# Mutating a minibinder against 50S ribosomal protein L22

Target, 50S ribosomal protein L22: MKTASARLDNARVSLKHSVAICKELKNKKLEKAKKFLENLRDKKISLNKKYYTKASKQILKILENAEANARVKNLNPERLFVKSAKADKGEVFIRPKSRWRFRGRRAKVTRIEIELEER

Starting minibinder: GRFRLDITDVDTDASVVREIDLRRGQTVSFPFQIDGRWYEAFARLSRRDPNTVTALPYLLEGGSPDSEPSDEPADNMFITHARLQ

Backbone model:
Amino acid sequence: MKTASARLDNARVSLKHSVAICKELKNKKLEKAKKFLENLRDKKISLNKKYYTKASKQILKILENAEANARVKNLNPERLFVKSAKADKGEVFIRPKSRWRFRGRRAKVTRIEIELEER
Amino acid sequence: GRFRLDITDVDTDASVVREIDLRRGQTVSFPFQIDGRWYEAFARLSRRDPNTVTALPYLLEGGSPDSEPSDEPADNMFITHARLQ
């Protein structure tokens, strides 16, 4: 099976927004998936009456990394489709205390993974 | 273990590479600069997978590597990692 993927474990974007976008990516041709994300980023289209600009930027970068990995494997970009796009809750990050803060700071992150396959 | 971190600005593709050593339960931090702005990255091993790094960058609000980090992580950065050892 000819596949390539990319993953980001600590994306600083809304999980809810990421899930909505990933749902739309599955089974799209790579070219169409890129255009969809670019249009959301640039506010040329909306999804659920929102643009999701931050999440679109991050997911587009992950998609581009997956494409780059596919090119390293000599897969044909014209035949690549999104096999899966998943967004999950990432591990909560707790920044250590500092002399200006008496307790650690929590940060929520999203884990995003995109897999492409040649069809 | 030893890890390579690649930090990229999502909008401009400007990037910085750092190598760090991380042990379980340890948080390591380091300052870095992209496009004239100072940040500090905080990194630790995943609690469930010692081959996975969680790292978040914070803007340093005073404009120097010694400045206080922002309250929330920057949302314009893309950080990936690879295990070296």

Nothing here is measured in a lab: structures and outcomes alike are computed predictions.

## Step 1: Y58W

Q: What is the verdict on Y58W?

A: Predicted to be beneficial. In the binder's fifth strand, Y58 rests against target R95. Tryptophan keeps that contact and also reaches target F93, so its larger ring probably covers more of the patch formed by the phenyl group and the arginine's long side chain. Y58W is carried forward, and this design becomes the incumbent.

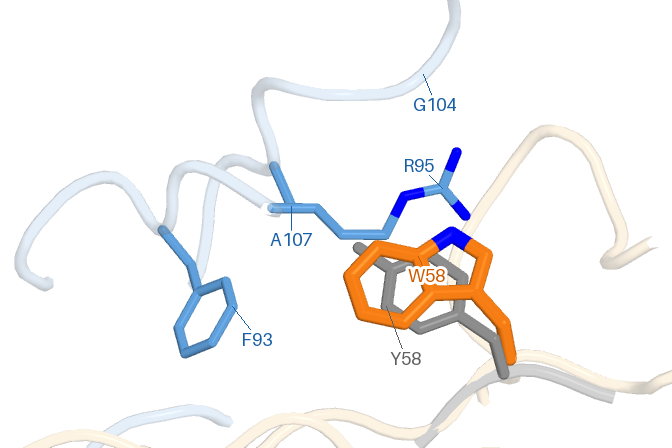
Y58W beside target F93, R95, G104 and A107, with the old side chain in gray, the new one in orange and target residues in blue. These views use one predicted model apiece and draw its polar contacts as dashes; a bond that most other predictions lack is treated as absent in the text.

## Step 2: P73D

Q: Would ordering P73D give me a better binder than I have now?

A: No, a far worse binder is predicted. Binder loop residue P73 sits against target R12 and A107. With aspartate, the complex cannot be modelled reliably, so its contacts are unknown. An acid might seem a natural partner for arginine, but proline's compact, nonpolar ring and restricted backbone may matter more here. P73 stays.

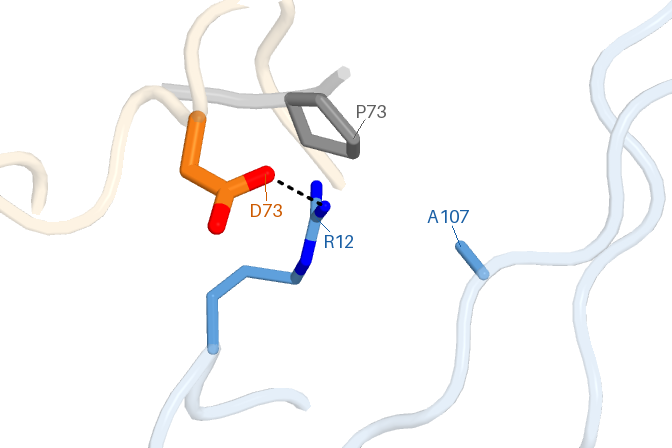
P73D with target R12 and A107.

## Step 3: R47A

Q: Is R47A likely to strengthen binding?

A: No, the predicted effect is neutral. Binder loop residue R47 lies against target E91, hydrogen-bonds to it through the backbone, and also bonds to the backbone of target V92. Alanine retains only the backbone bond to E91, which suggests that the arginine side chain adds little. The incumbent is unchanged.

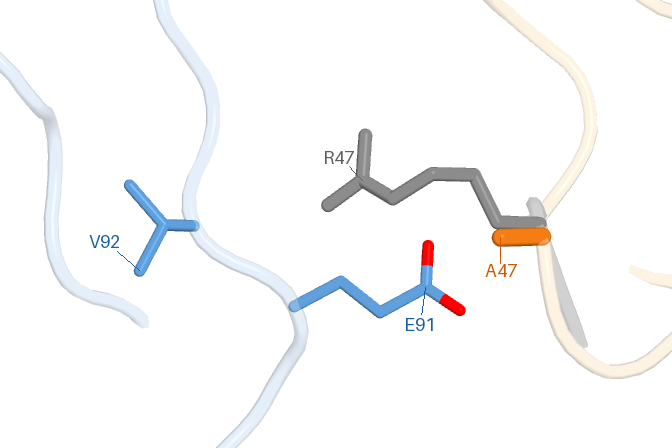
R47A with target E91 and V92.

## Step 4: E72D

Q: What is the verdict on E72D?

A: Predicted to be strongly detrimental. From a binder loop, E72 forms a salt bridge with target R12. Aspartate has the same charge but is one methylene shorter, and it only grazes R12. Binder T52 also loses its contact with target D9. The charge apparently needs glutamate's reach to be useful, and E72 stays.

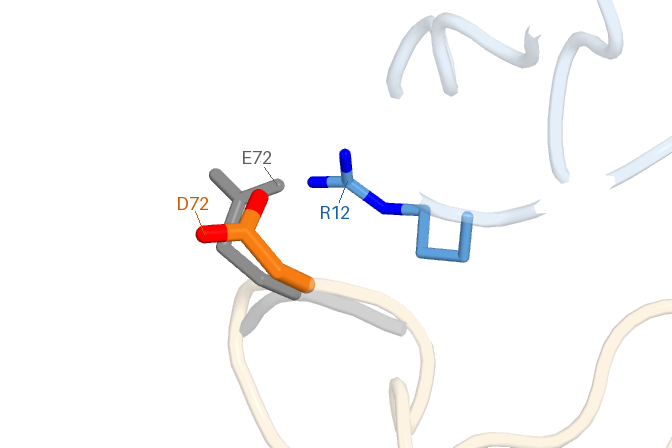
E72D with target R12.

## Step 5: R47I

Q: Would ordering R47I give me a better binder than the incumbent?

A: No, an equivalent binder is expected. Like alanine, isoleucine keeps the backbone hydrogen bond to target E91 and gives up arginine's other contacts with target E91 and V92. Binder R48 also no longer sits near the like charge of target R111, with no net benefit. The backbone again seems to be what counts at this loop position. The mutation is set aside.

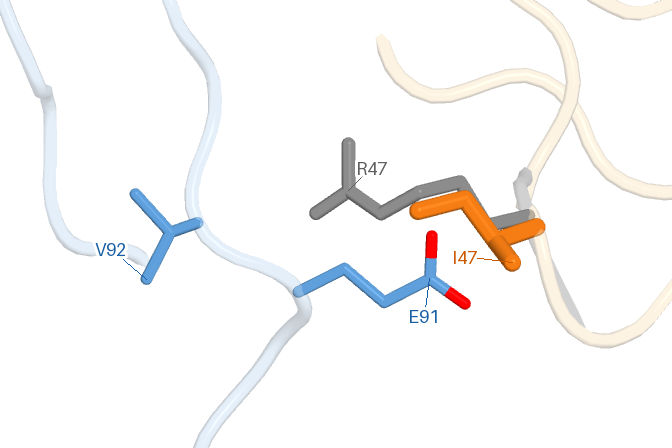
R47I with target E91 and V92.

## Step 6: R44I

Q: Is R44I likely to strengthen binding?

A: No, it is modelled as neutral. R44, in the binder's fourth strand, leans on target F93, and isoleucine does the same. Binder P69 gains a backbone hydrogen bond to target R101 without shifting the outcome. Arginine's hydrocarbon stretch probably matters more to this contact than its charge, so an aliphatic side chain can stand in. The incumbent keeps R44.

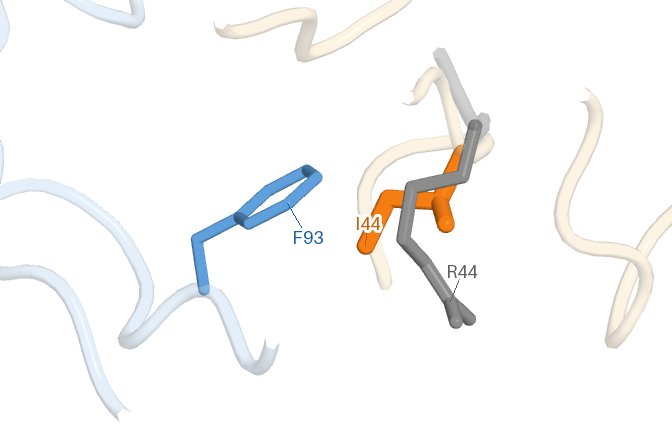
R44I with target F93.

## Step 7: T54I

Q: What is the verdict on T54I?

A: Beneficial, by prediction. T54, in the binder's fifth strand, contacts target F93, while isoleucine meets both F93 and target E91. Salt bridges also appear from binder R47 to target E91 and from binder D66 to target R99. Isoleucine keeps the branched shape that suits a strand and replaces a hydroxyl with hydrocarbon, plausibly a better neighbor for an aromatic ring. T54I joins Y58W in the incumbent.

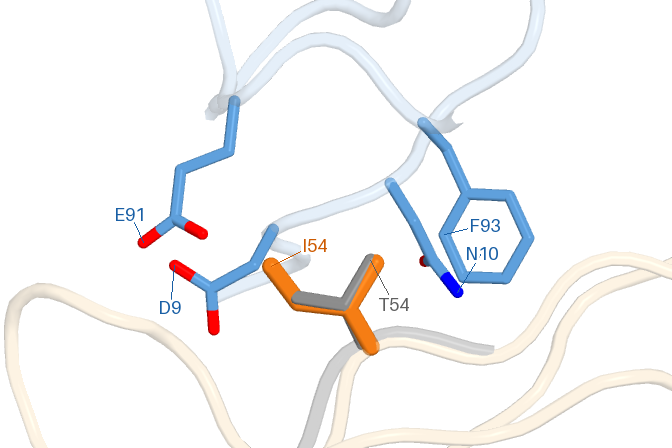
T54I with target D9, N10, E91 and F93.

## Step 8: P57A

Q: Would ordering P57A give me a better binder than I have now?

A: Yes, a better binder is predicted. Neither residue makes a lasting target contact from this position in the binder's fifth strand. Elsewhere, binder S70 and D71 gain backbone hydrogen bonds to target R95 and R105, respectively, while the two salt bridges from step 7 and the contact of binder P69 with target R95 disappear.

The benefit is presumably indirect: proline fits strands poorly, and removing it may let the strand and the following loop settle. The incumbent now carries T54I/P57A/Y58W.

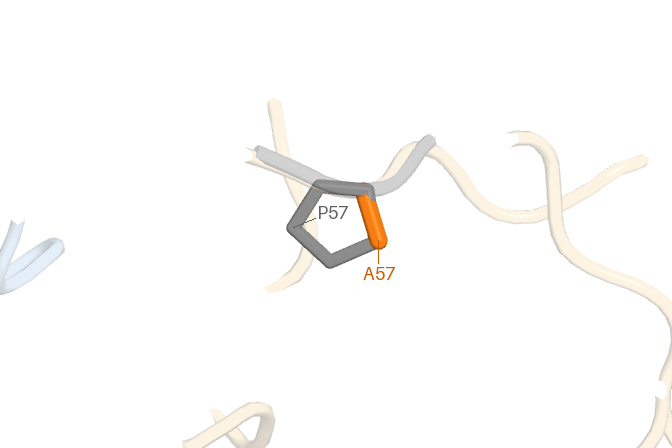
P57A, with no target residue close enough to be drawn.

## Step 9: D9N

Q: Is D9N in the binder likely to strengthen binding?

A: No, the prediction is neutral. Binder D9 lies in the first strand, where neither aspartate nor asparagine steadily engages the target, so the charge has no evident partner to lose. The salt bridge from binder R47 to target E91 returns without improving the result. The incumbent stands.

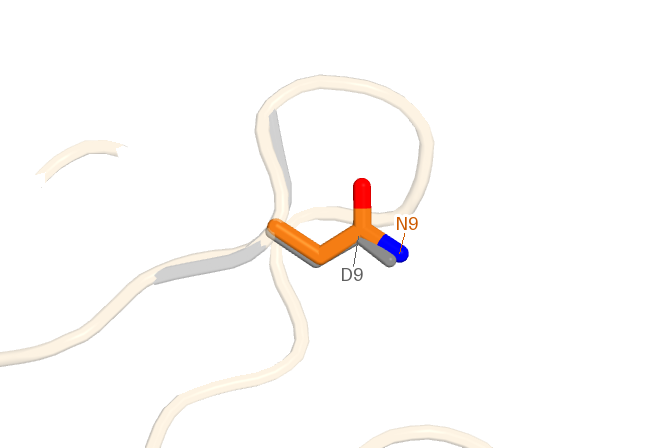
Binder mutation D9N, with no target residue near enough to show.

## Step 10: D11Y

Q: What is the verdict on D11Y?

A: Predicted to be detrimental. Binder loop residue D11 forms a salt bridge with target K57, whereas tyrosine only brushes K54 and K57 on the target's helix. Binder R47 again pairs with target E91. The lost bridge need not be the cause, since a bulky ring that finds nowhere to pack could itself burden the loop. D11 stays.

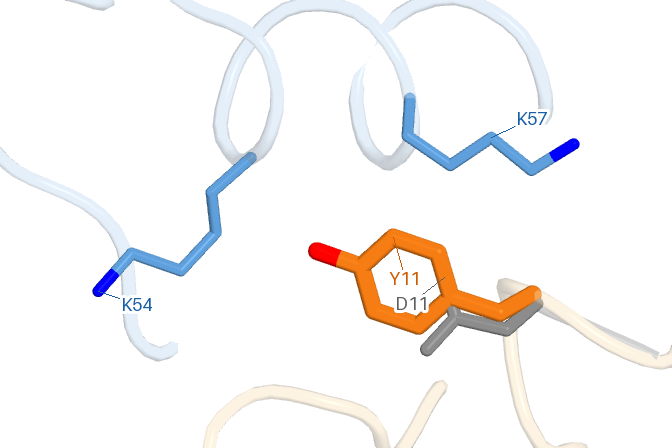
D11Y with target K54 and K57.

## Step 11: S67W

Q: Would ordering S67W give me a better binder than the incumbent?

A: No, a worse binder is expected. Binder loop residue S67 just skims target W100, and tryptophan finds no stable contact. Its binder neighbors lose three polar links: backbone hydrogen bonds from D66 to target R99 and from P69 to target R101, and the salt bridge from E68 to target R101.

The large ring probably displaces the loop, and regained contacts of binder R47 with target E91 and binder P69 with target R95 do not compensate. S67 stays.

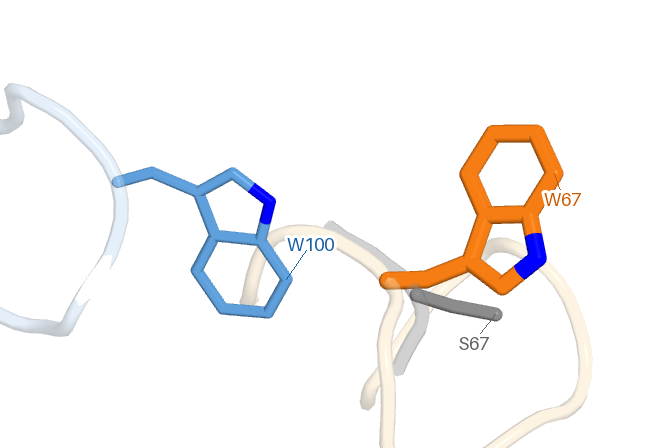
S67W with target W100.

## Step 12: S46N

Q: Is S46N likely to strengthen binding?

A: No, it is predicted to weaken it. Binder loop residue S46 hydrogen-bonds to target E91, but asparagine makes only glancing contact with target D9 and E91. Binder T52 also loses its hold on target R7 and D9, although binder R47 and D49 gain salt bridges to target E91 and R7, respectively. The short hydroxyl seems to fit where a longer amide does not. S46 stays.

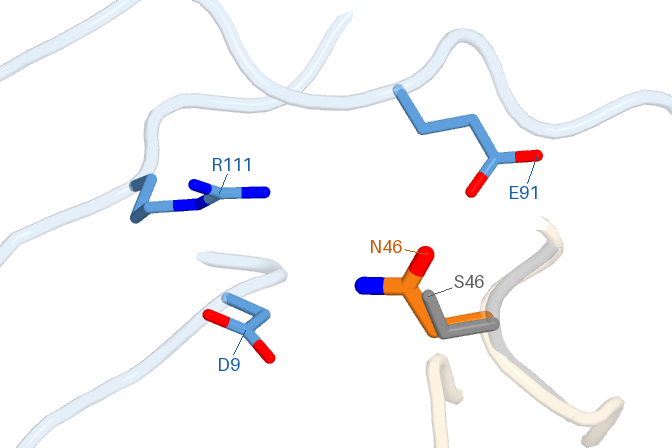
S46N with target D9, E91 and R111.

## Step 13: I79L

Q: What is the verdict on I79L?

A: Neutral, by prediction. In the binder's sixth strand, both isomers lie at the fringe of target L8 and N10. Binder L56 picks up a contact with target R12, and binder R47 pairs with target E91, to no net effect. So marginal a position probably cares little about where its side chain branches. The incumbent keeps I79.

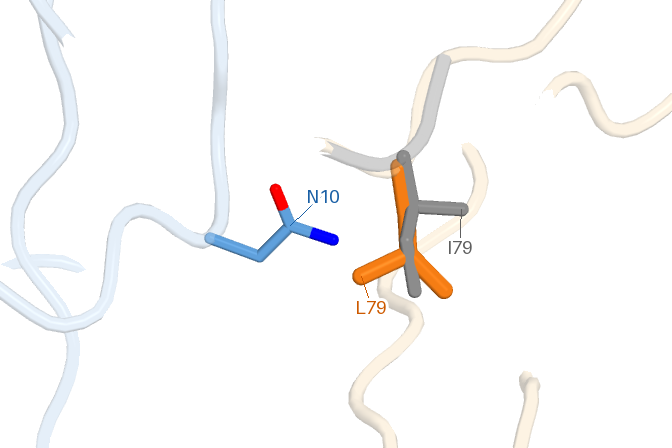
I79L with target N10.

## Step 14: D11G

Q: Would ordering D11G give me a better binder than I have now?

A: No, an equivalent binder is predicted. Glycine removes this loop's salt bridge to target K57, while binder L56 gains contacts with target N10 and R12 and binder R47 pairs with target E91. The K57 bridge therefore looks dispensable or easily offset, which points to bulk as the likelier problem with D11Y. The incumbent is unchanged.

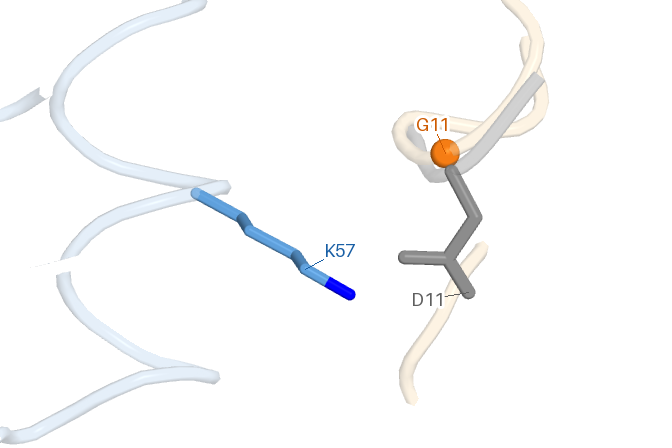
D11G with target K57.

## Step 15: R44W

Q: Is R44W likely to strengthen binding?

A: No, it is predicted to weaken it greatly. Tryptophan still meets target F93 from the fourth strand, as arginine does, so that contact does not explain the drop. Elsewhere, binder T27 parts from target P96, and binder E68 and P69 lose their bonds to target R101, though P69 gains a contact with target R95. Since isoleucine is tolerated here, the broad ring may be nudging the partners out of alignment. R44 stays.

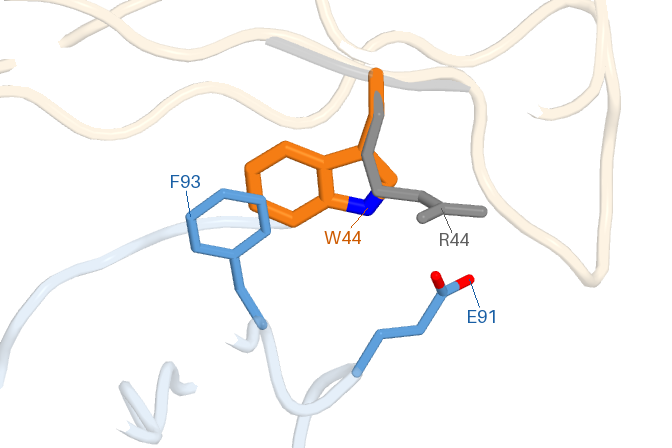
R44W with target E91 and F93.

## Step 16: D13A

Q: What is the verdict on D13A?

A: Predicted to be neutral. D13, in the binder's second strand, forms a salt bridge with target K61, and alanine has no lasting target contact. Surface ion pairs often add little because water competes for both charges, which may be the case here. The mutation is not carried forward.

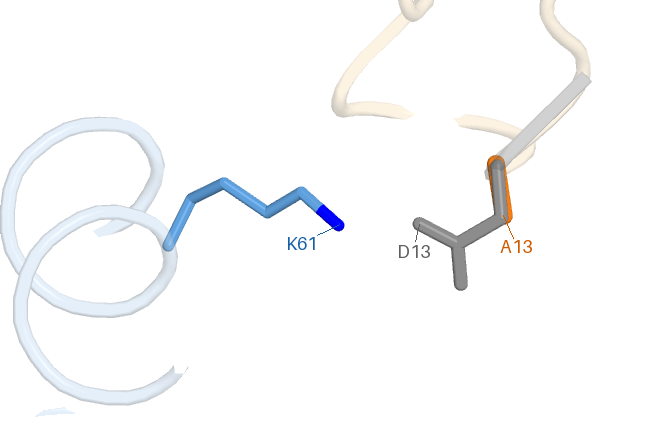
D13A with target K61.

## Step 17: P73R

Q: Would ordering P73R give me a better binder than the incumbent?

A: No, a far worse binder is expected. Arginine keeps proline's contact with target R12 but brings a like charge close to it and loses target A107. In the same binder loop, E68, P69 and D71 lose links to target R101, W100 and R105, respectively, and new contacts at binder R47, L56 and W58 do not make up for them.

Repulsion may contribute, but because aspartate also fares badly, the loss of proline's shape is the likelier shared cause. P73 stays.

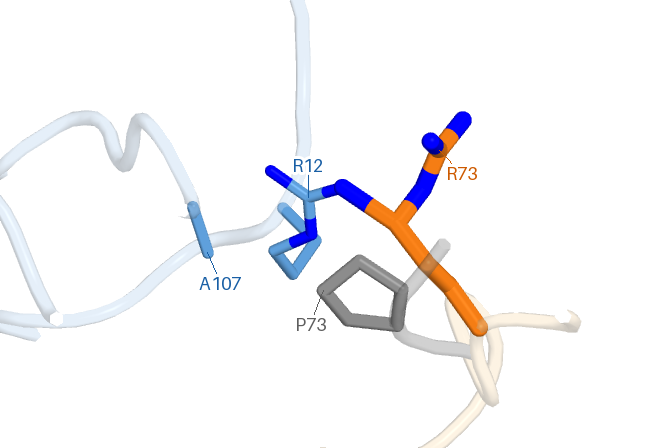
P73R with target R12 and A107.

## The resulting design: T54I/P57A/Y58W

The best design overall carries T54I/P57A/Y58W. It is predicted to be far better than the start, and its interface is modelled with confidence.

Final sequence: GRFRLDITDVDTDASVVREIDLRRGQTVSFPFQIDGRWYEAFARLSRRDPNTVIALAWLLEGGSPDSEPSDEPADNMFITHARLQ

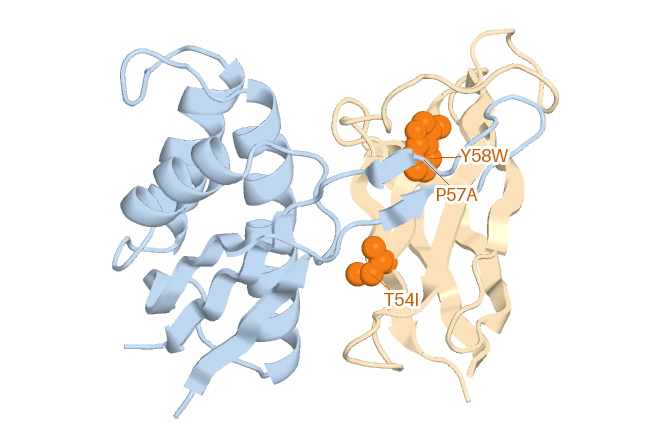
The whole final complex, with the target in pale blue, the binder in pale orange and the side chains changed by T54I/P57A/Y58W as orange spheres.

## What this target wants from a binder

The predictions favor nonpolar cover for target F93 and R95, supplied by binder F42, I54, L56 and W58. Isoleucine is preferred to threonine at 54, tryptophan to tyrosine at 58, and alanine to proline at 57 in the same strand. Binder position 44 accepts arginine or isoleucine.

They also favor an acidic, well-shaped binder loop facing target R12, R101 and R105, with glutamate's reach at 72 and proline at 73. Serine suits binder position 46, beside target E91. Binder F78 sits against target L8, K61 and I62, though no step tests it.

The changes to avoid in the binder are large aromatics at 11, 44 and 67, asparagine at 46, a shorter acid at 72 and either charge at 73. The salt bridges to target K57 and K61 each appear dispensable alone, and the substitutions tried at binder positions 9, 47 and 79 make little predicted difference.